# Designing an antibody against a zinc finger CHC2-type domain

The target is a bacterial zinc finger CHC2-type domain-containing protein: MARIPDDELTRLKTDISLVRLVEGSGVVLNKHAKDYLGRCPFHDDRTPSLVISPESNLWHCLGACGTGGSVIDWVMKIQGG

The starting antibody Fv, numbered sequentially along each chain: VH: QVQLVQSGAEVKKPGSSVKVSCKASGGSDSDNVISWVRQAPGQGLEWMGGIHIRYDITNYAQKFQGRVTITADESTSTAYMELSSLRSEDTAVYYCARLNWEHQAFAFWGQGTLVTVSS VL: DIQMTQSPSSLSASVGDRVTITCRASQSIIYGLNWYQQKPGKAPKLLIYAADSLQSGVPSRFSGSGSGTDFTLTISSLQPEDFATYYCQQHYDSPVTFGQGTKVEIK

Here is the predicted structure of the unmutated complex.
């Protein structure tokens, strides 16, 4: 359960586009103003509740899963955990 | 630099409604998610719901579904929480709090708004 | 809903004591656990996020640990200004839920 070193975490968060990662996970994203909205893959989302900010490279689901974060958090959530 | 300023205290009669405002300043418009958390006297913290101010995406705790309405005015960066059919047990301090998306935590809180429901 | 249970509900301790507060989630929240301090008449203040990460401006005597379902907040050497109520809170799944609070009183 070793933590990723802080400099490695920073590199991953800046070098990996969250928009592309999320689209690669099979989520359809639509641009709204500066951001992207889509249906969250982590719960049965009938309306778009997932917001992705490319400016900050962060995401948040305002739906039933109610969580978010960086690319690291996305990968952890996809892997079940 | 993020600041949340709430409207002033209110005294209400049972059966009426109250609408509390929360003006957010500072921070990015892209991640402007405001939650409402209340605290009855001597009691703990209870999340009521939240809203993304720009996209008007809302989520409500089941306990308050049907009685609470959370809205926003993006042009003033202000969120509103309206609680209807007030009862004495709704007497509480109502806080707004802004979500830090990276940390998934409430790092910034309004000063709180006391709502007193009495006959 | 994910229930958060804190222990103890209250405690009394002396300045300089090591204080430990525990929080148990009814299901795994991985690292999705935050700790807040609240003093009378004031809004909660974030201390710890992601189970063990110290919020900016929070003294290093505060630390968090745990993952999954069992989490601990530790104050290594209690100070007079640490008299407060402490809440754990999960932000892993909706609805957001808080523990019932732990009141820390100075002897």
């Amino acid at each position: 359960m070793a933590r990723i070193p802080d400099d490695e975490l920073t590199r991953l968060k800046t070098d990996i586009s969250l928009v592309r990662l999320v689209e690669g996970s099979g989520v359809v994203l639509n641009k709204h103003a500066k951001d992207y909205l889509g249906r969250c893959p982590f719960h049965d989302d009938r309306t778009p509740s997932l917001v992705i900010s490319p400016e900050s490279n962060l995401w948040h689901c305002l739906g039933a899963c109610g969580t978010g974060g960086s690319v690291i958090d996305w990968v952890m959530k996809i892997q079940g955990g | 630099q993020v600041q949340l300023v709430q409207s002033g205290a209110e005294v209400k009669k049972p059966g009426s409604s109250v609408k509390v405002s929360c003006k957010a300043s500072g921070g990015s418009d892209s991640d402007n998610v405001i939650s409402w958390v209340r605290q009855a006297p001597g009691q703990g913290l209870e999340w009521m719901g939240g809203i993304h101010i720009r996209y008007d995406i809302t989520n409500y705790a089941q306990k308050f579904q049907g009685r609470v309405t959370i809205t926003a005015d993006e042009s003033t960066s202000t969120a509103y929480m309206e609680l209807s059919s007030l009862r004495s047990e709704d007497t509480a301090v109502y806080y707004c709090a802004r979500l830090n998306w990276e940390h998934q935590a409430f790092a910034f809180w309004g000063q709180g708004t006391l709502v007193t429901v009495s006959s | 809903d994910i229930q958060m249970t804190q222990s103890p509900s209250s405690l009394s301790a002396s300045v300089g004591d090591r204080v430990t507060i525990t929080c148990r989630a009814s299901q795994s929240i991985i690292y999705g656990l935050n700790w807040y301090q609240q003093k009378p008449g004031k809004a909660p203040k974030l201390l710890i996020y992601a189970a063990d990460s110290l919020q900016s401006g929070v003294p290093s005597r505060f630390s968090g640990s745990g993952s999954g379902t069992d989490f601990t907040l530790t104050i290594s050497s209690l100070q007079p200004e640490d008299f407060a109520t402490y809440y754990c809170q999960q932000h892993y799944d909706s609805p957001v839920t808080f523990g019932q609070g732990t009141k820390v009183e100075i002897k």

All structures and binding outcomes here are computed, and none has been measured experimentally.

## The rim and the heavy-chain loops

Is binding preserved in the heavy-chain p.Ser30Asn + light-chain p.Ile30Asp variant? Yes, it is predicted to be essentially preserved. In CDR-H1, Asn30 trades serine's hydrogen bond to target Asp35 for one to Glu55. In CDR-L1, Asp30 gives up isoleucine's contact with target Gly81, which seems dispensable. The starting design remains the template, the best design so far and the basis for each new variant.

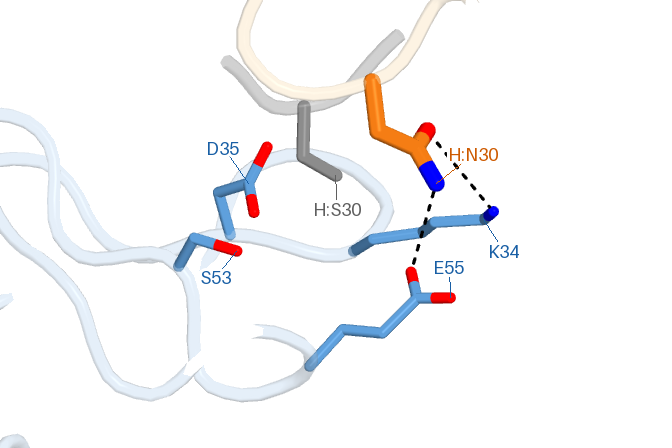
Heavy-chain p.Ser30Asn near target Asp35 and Glu55, with the old side chain gray, the new one orange and target residues blue. Here and below, any dashes link polar atoms that lie close in one sampled model; some don't hold up in repeat predictions, and the text doesn't count them.

Which way does heavy-chain p.Ile57Tyr + light-chain p.Tyr31Asp shift affinity? Downward; predicted affinity drops sharply. Ile57 in CDR-H2 rests against target Ser49 and Leu62, while Tyr31 only grazes Met1 and Arg3. The variant yields no reliable bound structure, so crowding by the larger Tyr57 is only a guess.

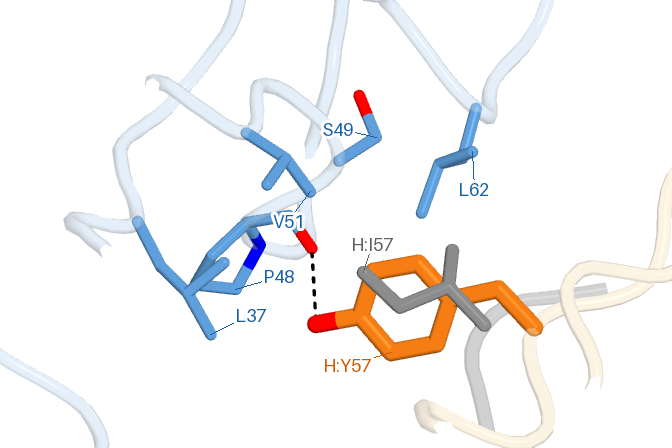
Heavy-chain p.Ile57Tyr beside target Leu37, Ser49 and Leu62.

For heavy-chain p.Ser30Arg + p.Trp101Tyr, does binding move up or down? Down: modelled binding deteriorates. Trp101 in CDR-H3 covers target Val51, Leu58, Trp59 and His60, whereas the smaller tyrosine reaches only Leu58 and His60. Arg30 leaves Asp35 to lean on Ser56. Thinner coverage of the target's strands is a plausible cause, though neither mutation is tested alone.

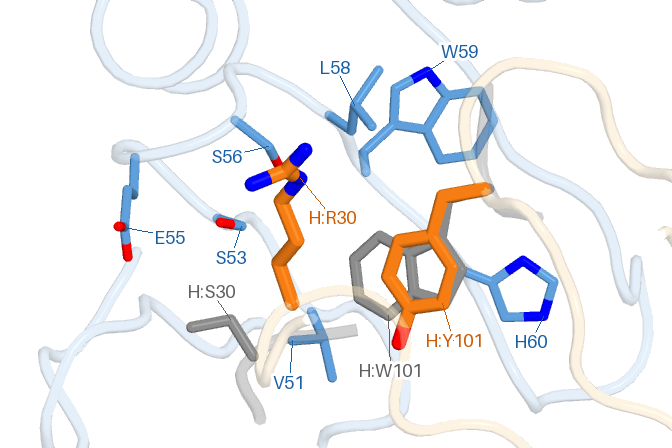
Heavy-chain p.Ser30Arg + p.Trp101Tyr with target Val51, Ser56, Leu58, Trp59 and His60.

Does binding hold in the heavy-chain p.Asn59Met + p.Gln104Tyr variant? No, it is predicted to be greatly reduced. Asn59 hydrogen-bonds to the backbone of target Gly63. Gln104 bonds to His60 and the Gly68 backbone while lying against Thr67. No dependable complex emerges, perhaps because neither replacement can mimic a compact amide.

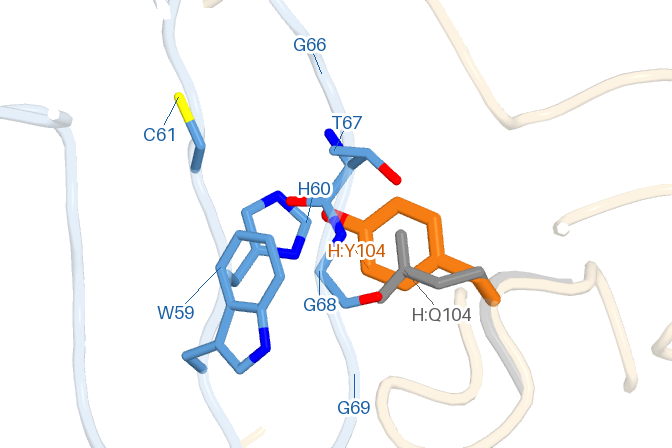
Heavy-chain p.Gln104Tyr near target His60, Thr67 and Gly68.

In which direction does heavy-chain p.Tyr55Pro + p.Gln104Glu move affinity? Steeply downward in the prediction. Tyr55 in CDR-H2 lies across target His32, Asp35, Leu37 and Val51, hydrogen-bonding to Asp35 and the His32 backbone. Proline lacks that reach, and glutamate swaps the donor group of Gln104 for a negative charge. With no trustworthy pose, either could be responsible.

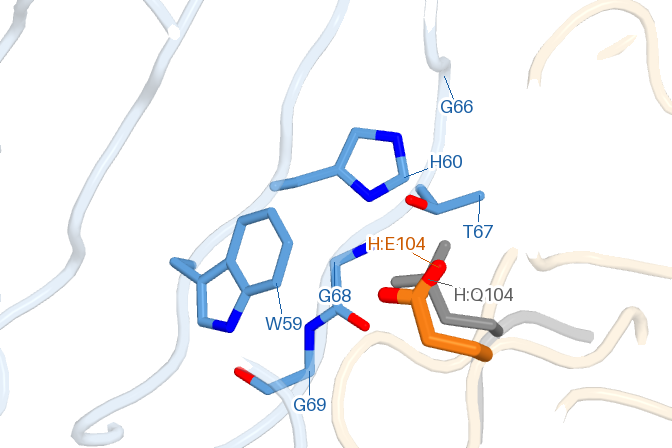
Heavy-chain p.Gln104Glu near target His60, Thr67 and Gly68.

## Around target Thr67 and Leu62

What change in binding follows light-chain p.Gly32Phe? Computed binding improves. Glycine in CDR-L1 makes no lasting contact, but the phenylalanine ring settles against target Thr67, probably filling unused space. Nearby, light-chain Tyr31 gains a hydrogen bond to target Asp73 and His91 gains one to Thr67, although heavy-chain Ser30 and Glu102 lose their links to target Asp35 and Lys13. This variant becomes the template.

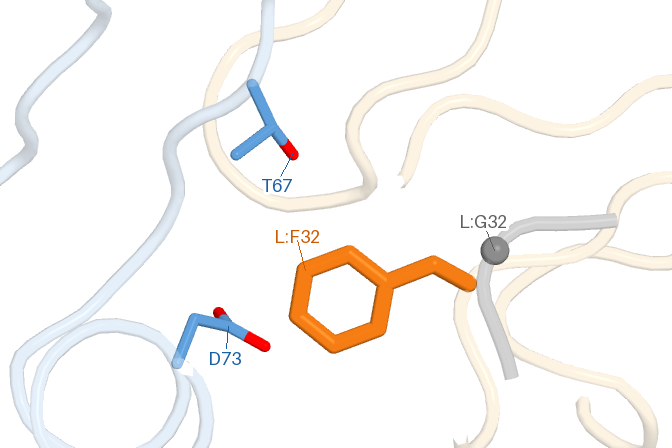
Light-chain p.Gly32Phe beside target Thr67 and Asp73.

Is binding preserved with heavy-chain p.Thr58Val? Yes, it is expected to stay about the same. Thr58 has no persistent contact, and the similarly sized valine merely brushes target Leu62. This CDR-H2 position seems peripheral, and the template keeps threonine.

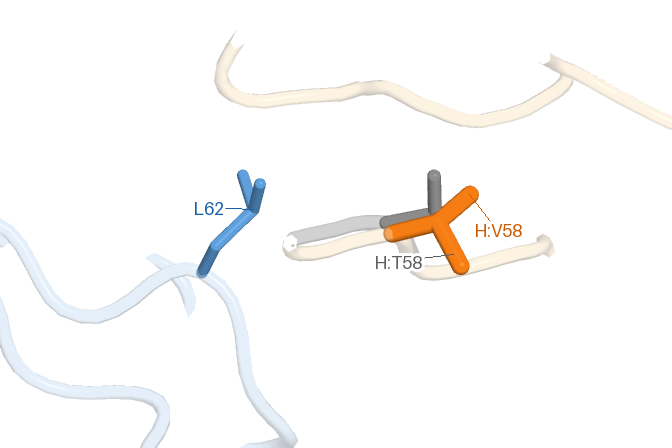
Heavy-chain p.Thr58Val near target Leu62.

Which way does heavy-chain p.Leu99Ala + light-chain p.Phe32Leu shift affinity? Downward; affinity likely falls a long way. Alanine loses the contact that Leu99 in CDR-H3 makes with target His60, and Leu32 scarcely reaches Thr67. Heavy-chain Gln104 also loses its bond to the Gly68 backbone. Both side chains shrink, plausibly loosening the fit, but their effects cannot be separated.

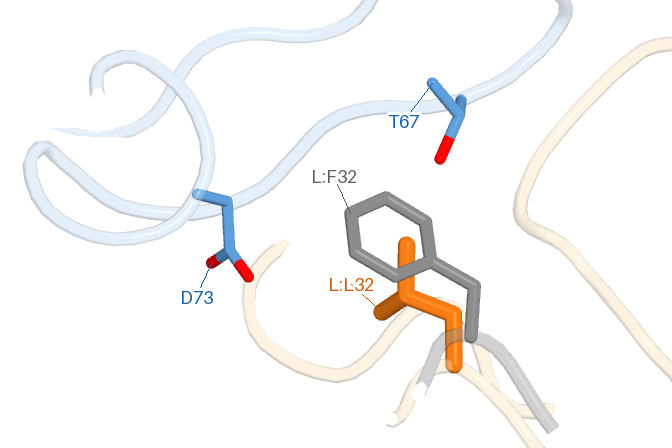
Light-chain p.Phe32Leu beside target Thr67 and Asp73.

For light-chain p.Phe32Tyr, what is the direction of any change? The model shows none to speak of. Tyrosine trades phenylalanine's contact with target Thr67 for packing and a hydrogen bond with Asp73. Either aromatic ring appears to serve here, and Phe32 stays.

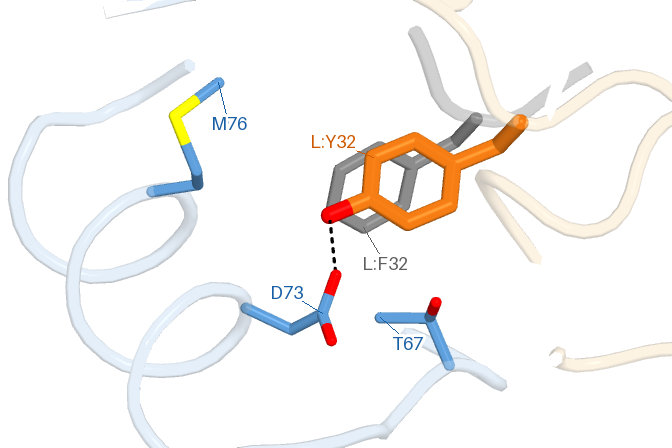
Light-chain p.Phe32Tyr with target Thr67, Asp73 and Met76.

## CDR-L3 and the heavy-chain edges

Does binding survive heavy-chain p.Tyr55His + light-chain p.Tyr92Asp? Yes, essentially intact in the prediction. His55 keeps tyrosine's packing and its hydrogen bond to target Asp35, losing the bond to the His32 backbone. In CDR-L3, Asp92 replaces packing against target Lys77 with a salt bridge, while light-chain Phe32 slips off Thr67. Gains and losses may cancel, and the template is unchanged.

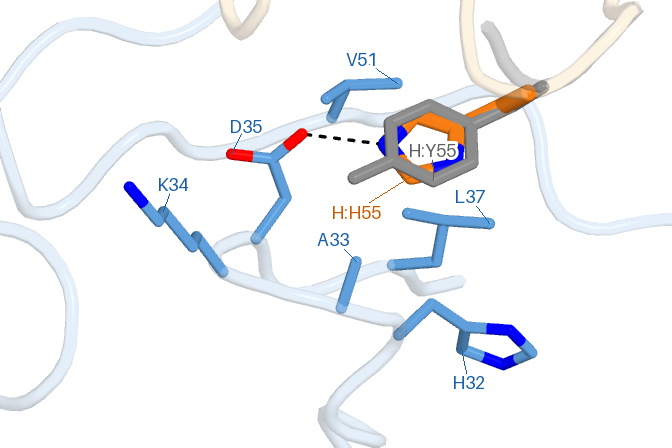
Heavy-chain p.Tyr55His with target His32, Asp35, Leu37 and Val51.

Where does heavy-chain p.Glu102Asp + light-chain p.Ser94Ile take affinity? In neither direction; it is likely unchanged. Asp102 still touches target Leu58 and forms a salt bridge with Lys13, but sits near the like-charged Asp73. Ile94 keeps serine's backbone bond to target Ala64 and drops the one to Cys65. These look like even trades, and neither mutation is kept.

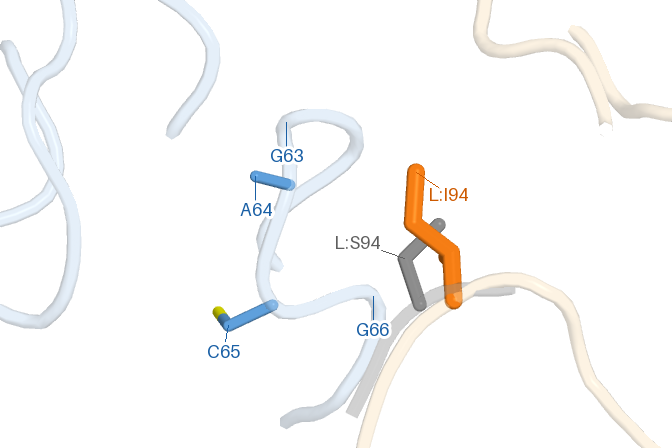
Light-chain p.Ser94Ile beside target Ala64 and Cys65.

For heavy-chain p.Asn59Asp + light-chain p.Asp93Pro, does binding rise or fall? Neither, by the computed result. Asp59 stays against target Leu62 but, lacking an amide donor, loses asparagine's bonds to the Leu62 and Gly63 backbone. Pro93, like aspartate, only skims Ala64 and Cys65. The bonds from Asn59 thus seem expendable, at least in this pairing. The template stays.

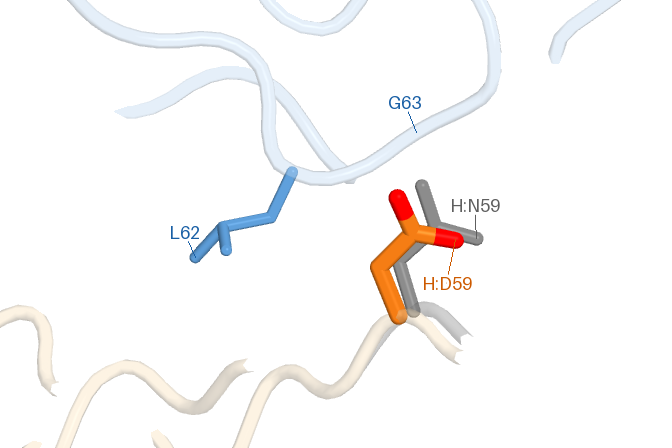
Heavy-chain p.Asn59Asp beside target Leu62 and Gly63.

Is binding preserved in the light-chain p.Tyr92Asp + p.Asp93Gly variant? Preserved and improved, the model predicts. Asp92 again forms a salt bridge with Lys77 on the target's helix. Gly93 makes a backbone hydrogen bond with target Cys65, taking over from Ser94. Since Asp92 brought no gain in its earlier pairing, glycine's flexibility may be what helps, though it is not tested alone. Both mutations enter the template.

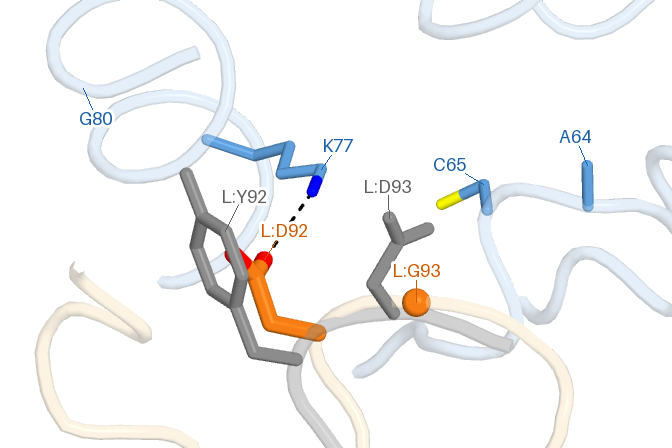
Light-chain p.Tyr92Asp + p.Asp93Gly with target Ala64, Cys65 and Lys77.

## The target's strands and neighboring loops

Which way does heavy-chain p.Ser30Asp + p.Tyr55His shift affinity? Upward; affinity likely rises. Ser30 has no stable partner in the template, whereas Asp30 forms a salt bridge with target Lys34, despite lying near Glu55. His55 again keeps the ring packing and the Asp35 bond, and heavy-chain Asp31 gains hydrogen bonds to target Ser53 and Ser56. This added polar network may explain the gain, but credit belongs to the pair, and both are carried forward.

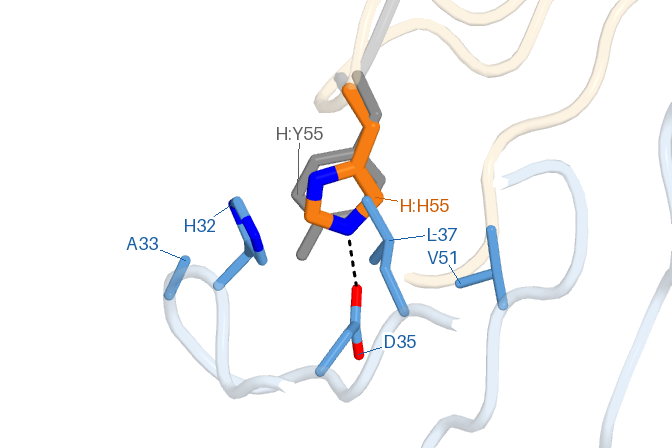
Heavy-chain p.Tyr55His against target His32, Asp35, Leu37 and Val51.

What happens to binding with heavy-chain p.Leu99Tyr? It deteriorates markedly in the model. Tyrosine presses on target His60 just as leucine does, so the contacts do not explain the drop. Taken with the earlier alanine variant, it suggests a space that suits a medium-sized side chain.

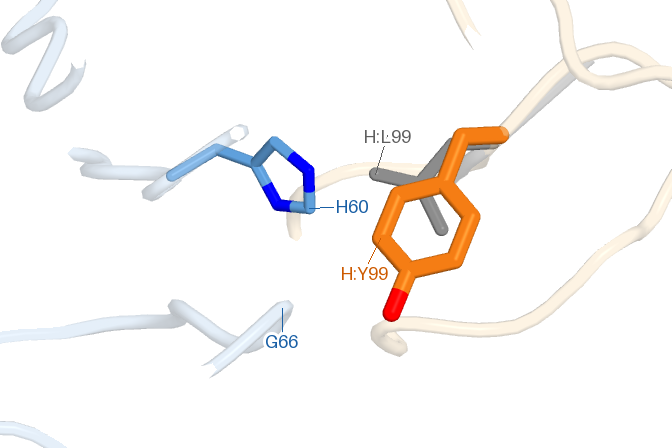
Heavy-chain p.Leu99Tyr near target His60 and Gly66.

Is binding maintained with heavy-chain p.His55Phe? No, it is predicted to be much weaker. Phenylalanine covers the same target residues as histidine but cannot hydrogen-bond to Asp35, and heavy-chain Asp31 loses its bond to target Ser53. A new salt bridge from heavy-chain Arg54 to Asp35 does not compensate. Tyrosine and histidine both donate a hydrogen bond to Asp35, so this site probably needs a polar ring.

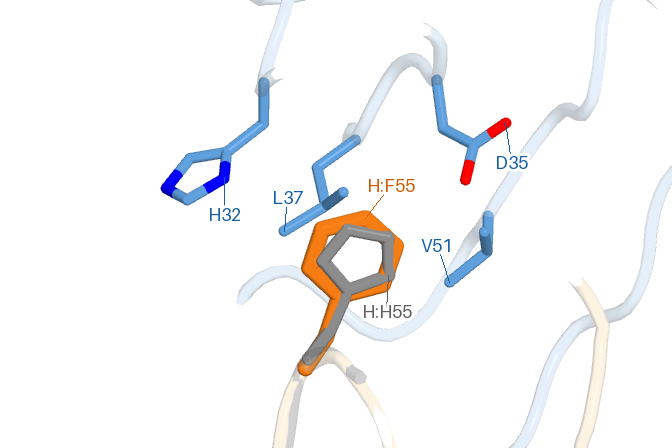
Heavy-chain p.His55Phe against target His32, Asp35, Leu37 and Val51.

In which direction does heavy-chain p.Glu102Arg + light-chain p.Val96Tyr move affinity? Upward, according to the prediction. Arg102 lies against target Leu58 as glutamate does, despite the reversed charge. Val96 in CDR-L3 has no regular contact, while Tyr96 reaches target Gly66, resting on it and hydrogen-bonding to its backbone. Light-chain His91 and Asp92 give up hydrogen bonds to target Thr67 and Lys77. Tyr96 offers the more visible explanation, but its contribution is not isolated, and both mutations are kept.

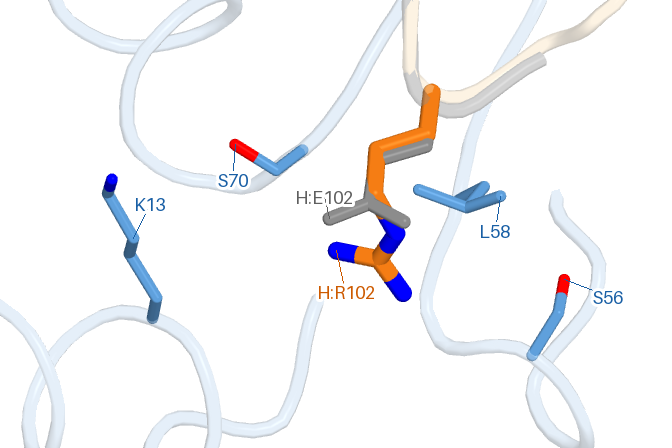
Heavy-chain p.Glu102Arg with target Lys13, Ser56, Leu58 and Ser70.

## The whole interface

That variant is the best overall, with a confidently modelled interface and predicted binding far better than the start. It carries heavy-chain p.Ser30Asp + p.Tyr55His + p.Glu102Arg and light-chain p.Gly32Phe + p.Tyr92Asp + p.Asp93Gly + p.Val96Tyr.

Its sequence is: VH: QVQLVQSGAEVKKPGSSVKVSCKASGGSDDDNVISWVRQAPGQGLEWMGGIHIRHDITNYAQKFQGRVTITADESTSTAYMELSSLRSEDTAVYYCARLNWRHQAFAFWGQGTLVTVSS VL: DIQMTQSPSSLSASVGDRVTITCRASQSIIYFLNWYQQKPGKAPKLLIYAADSLQSGVPSRFSGSGSGTDFTLTISSLQPEDFATYYCQQHDGSPYTFGQGTKVEIK

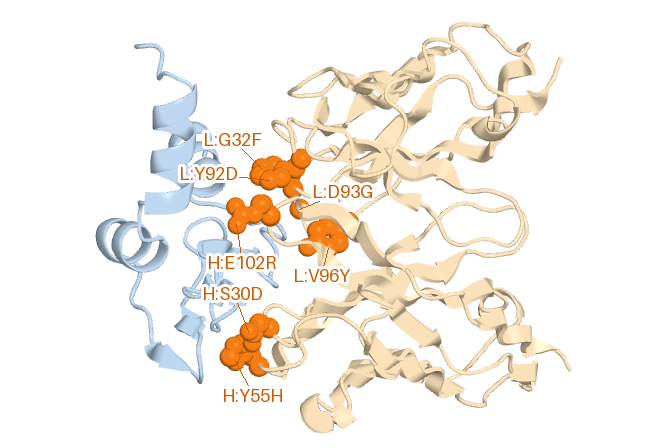
The final complex, with the target pale blue, the binder pale orange and side chains that differ from the start as orange spheres.

## What this target wants

On the heavy chain, the predictions favor a ring at position 55 that can hydrogen-bond to target Asp35, and leucine at 99 against His60. They also support keeping Trp101 across the target's strands, Ile57 against Leu62 and Gln104 between His60 and Gly68, although these are only changed in paired variants. Aspartate at 30 suits target Lys34.

On the light chain, they favor an aromatic ring at 32 near target Thr67 and Asp73, aspartate at 92 facing Lys77, and glycine at 93 with tyrosine at 96 to meet the backbone of Cys65 and Gly66. Of these, only position 32 is tested alone.

The clearest things to avoid are tyrosine at heavy-chain 99 and phenylalanine at heavy-chain 55, each predicted to weaken binding severely by itself. Shrinking heavy-chain Leu99 or Trp101, enlarging Ile57 or replacing Gln104 also looks risky. Heavy-chain 58 and 102 and light-chain 30 and 94 appear more forgiving.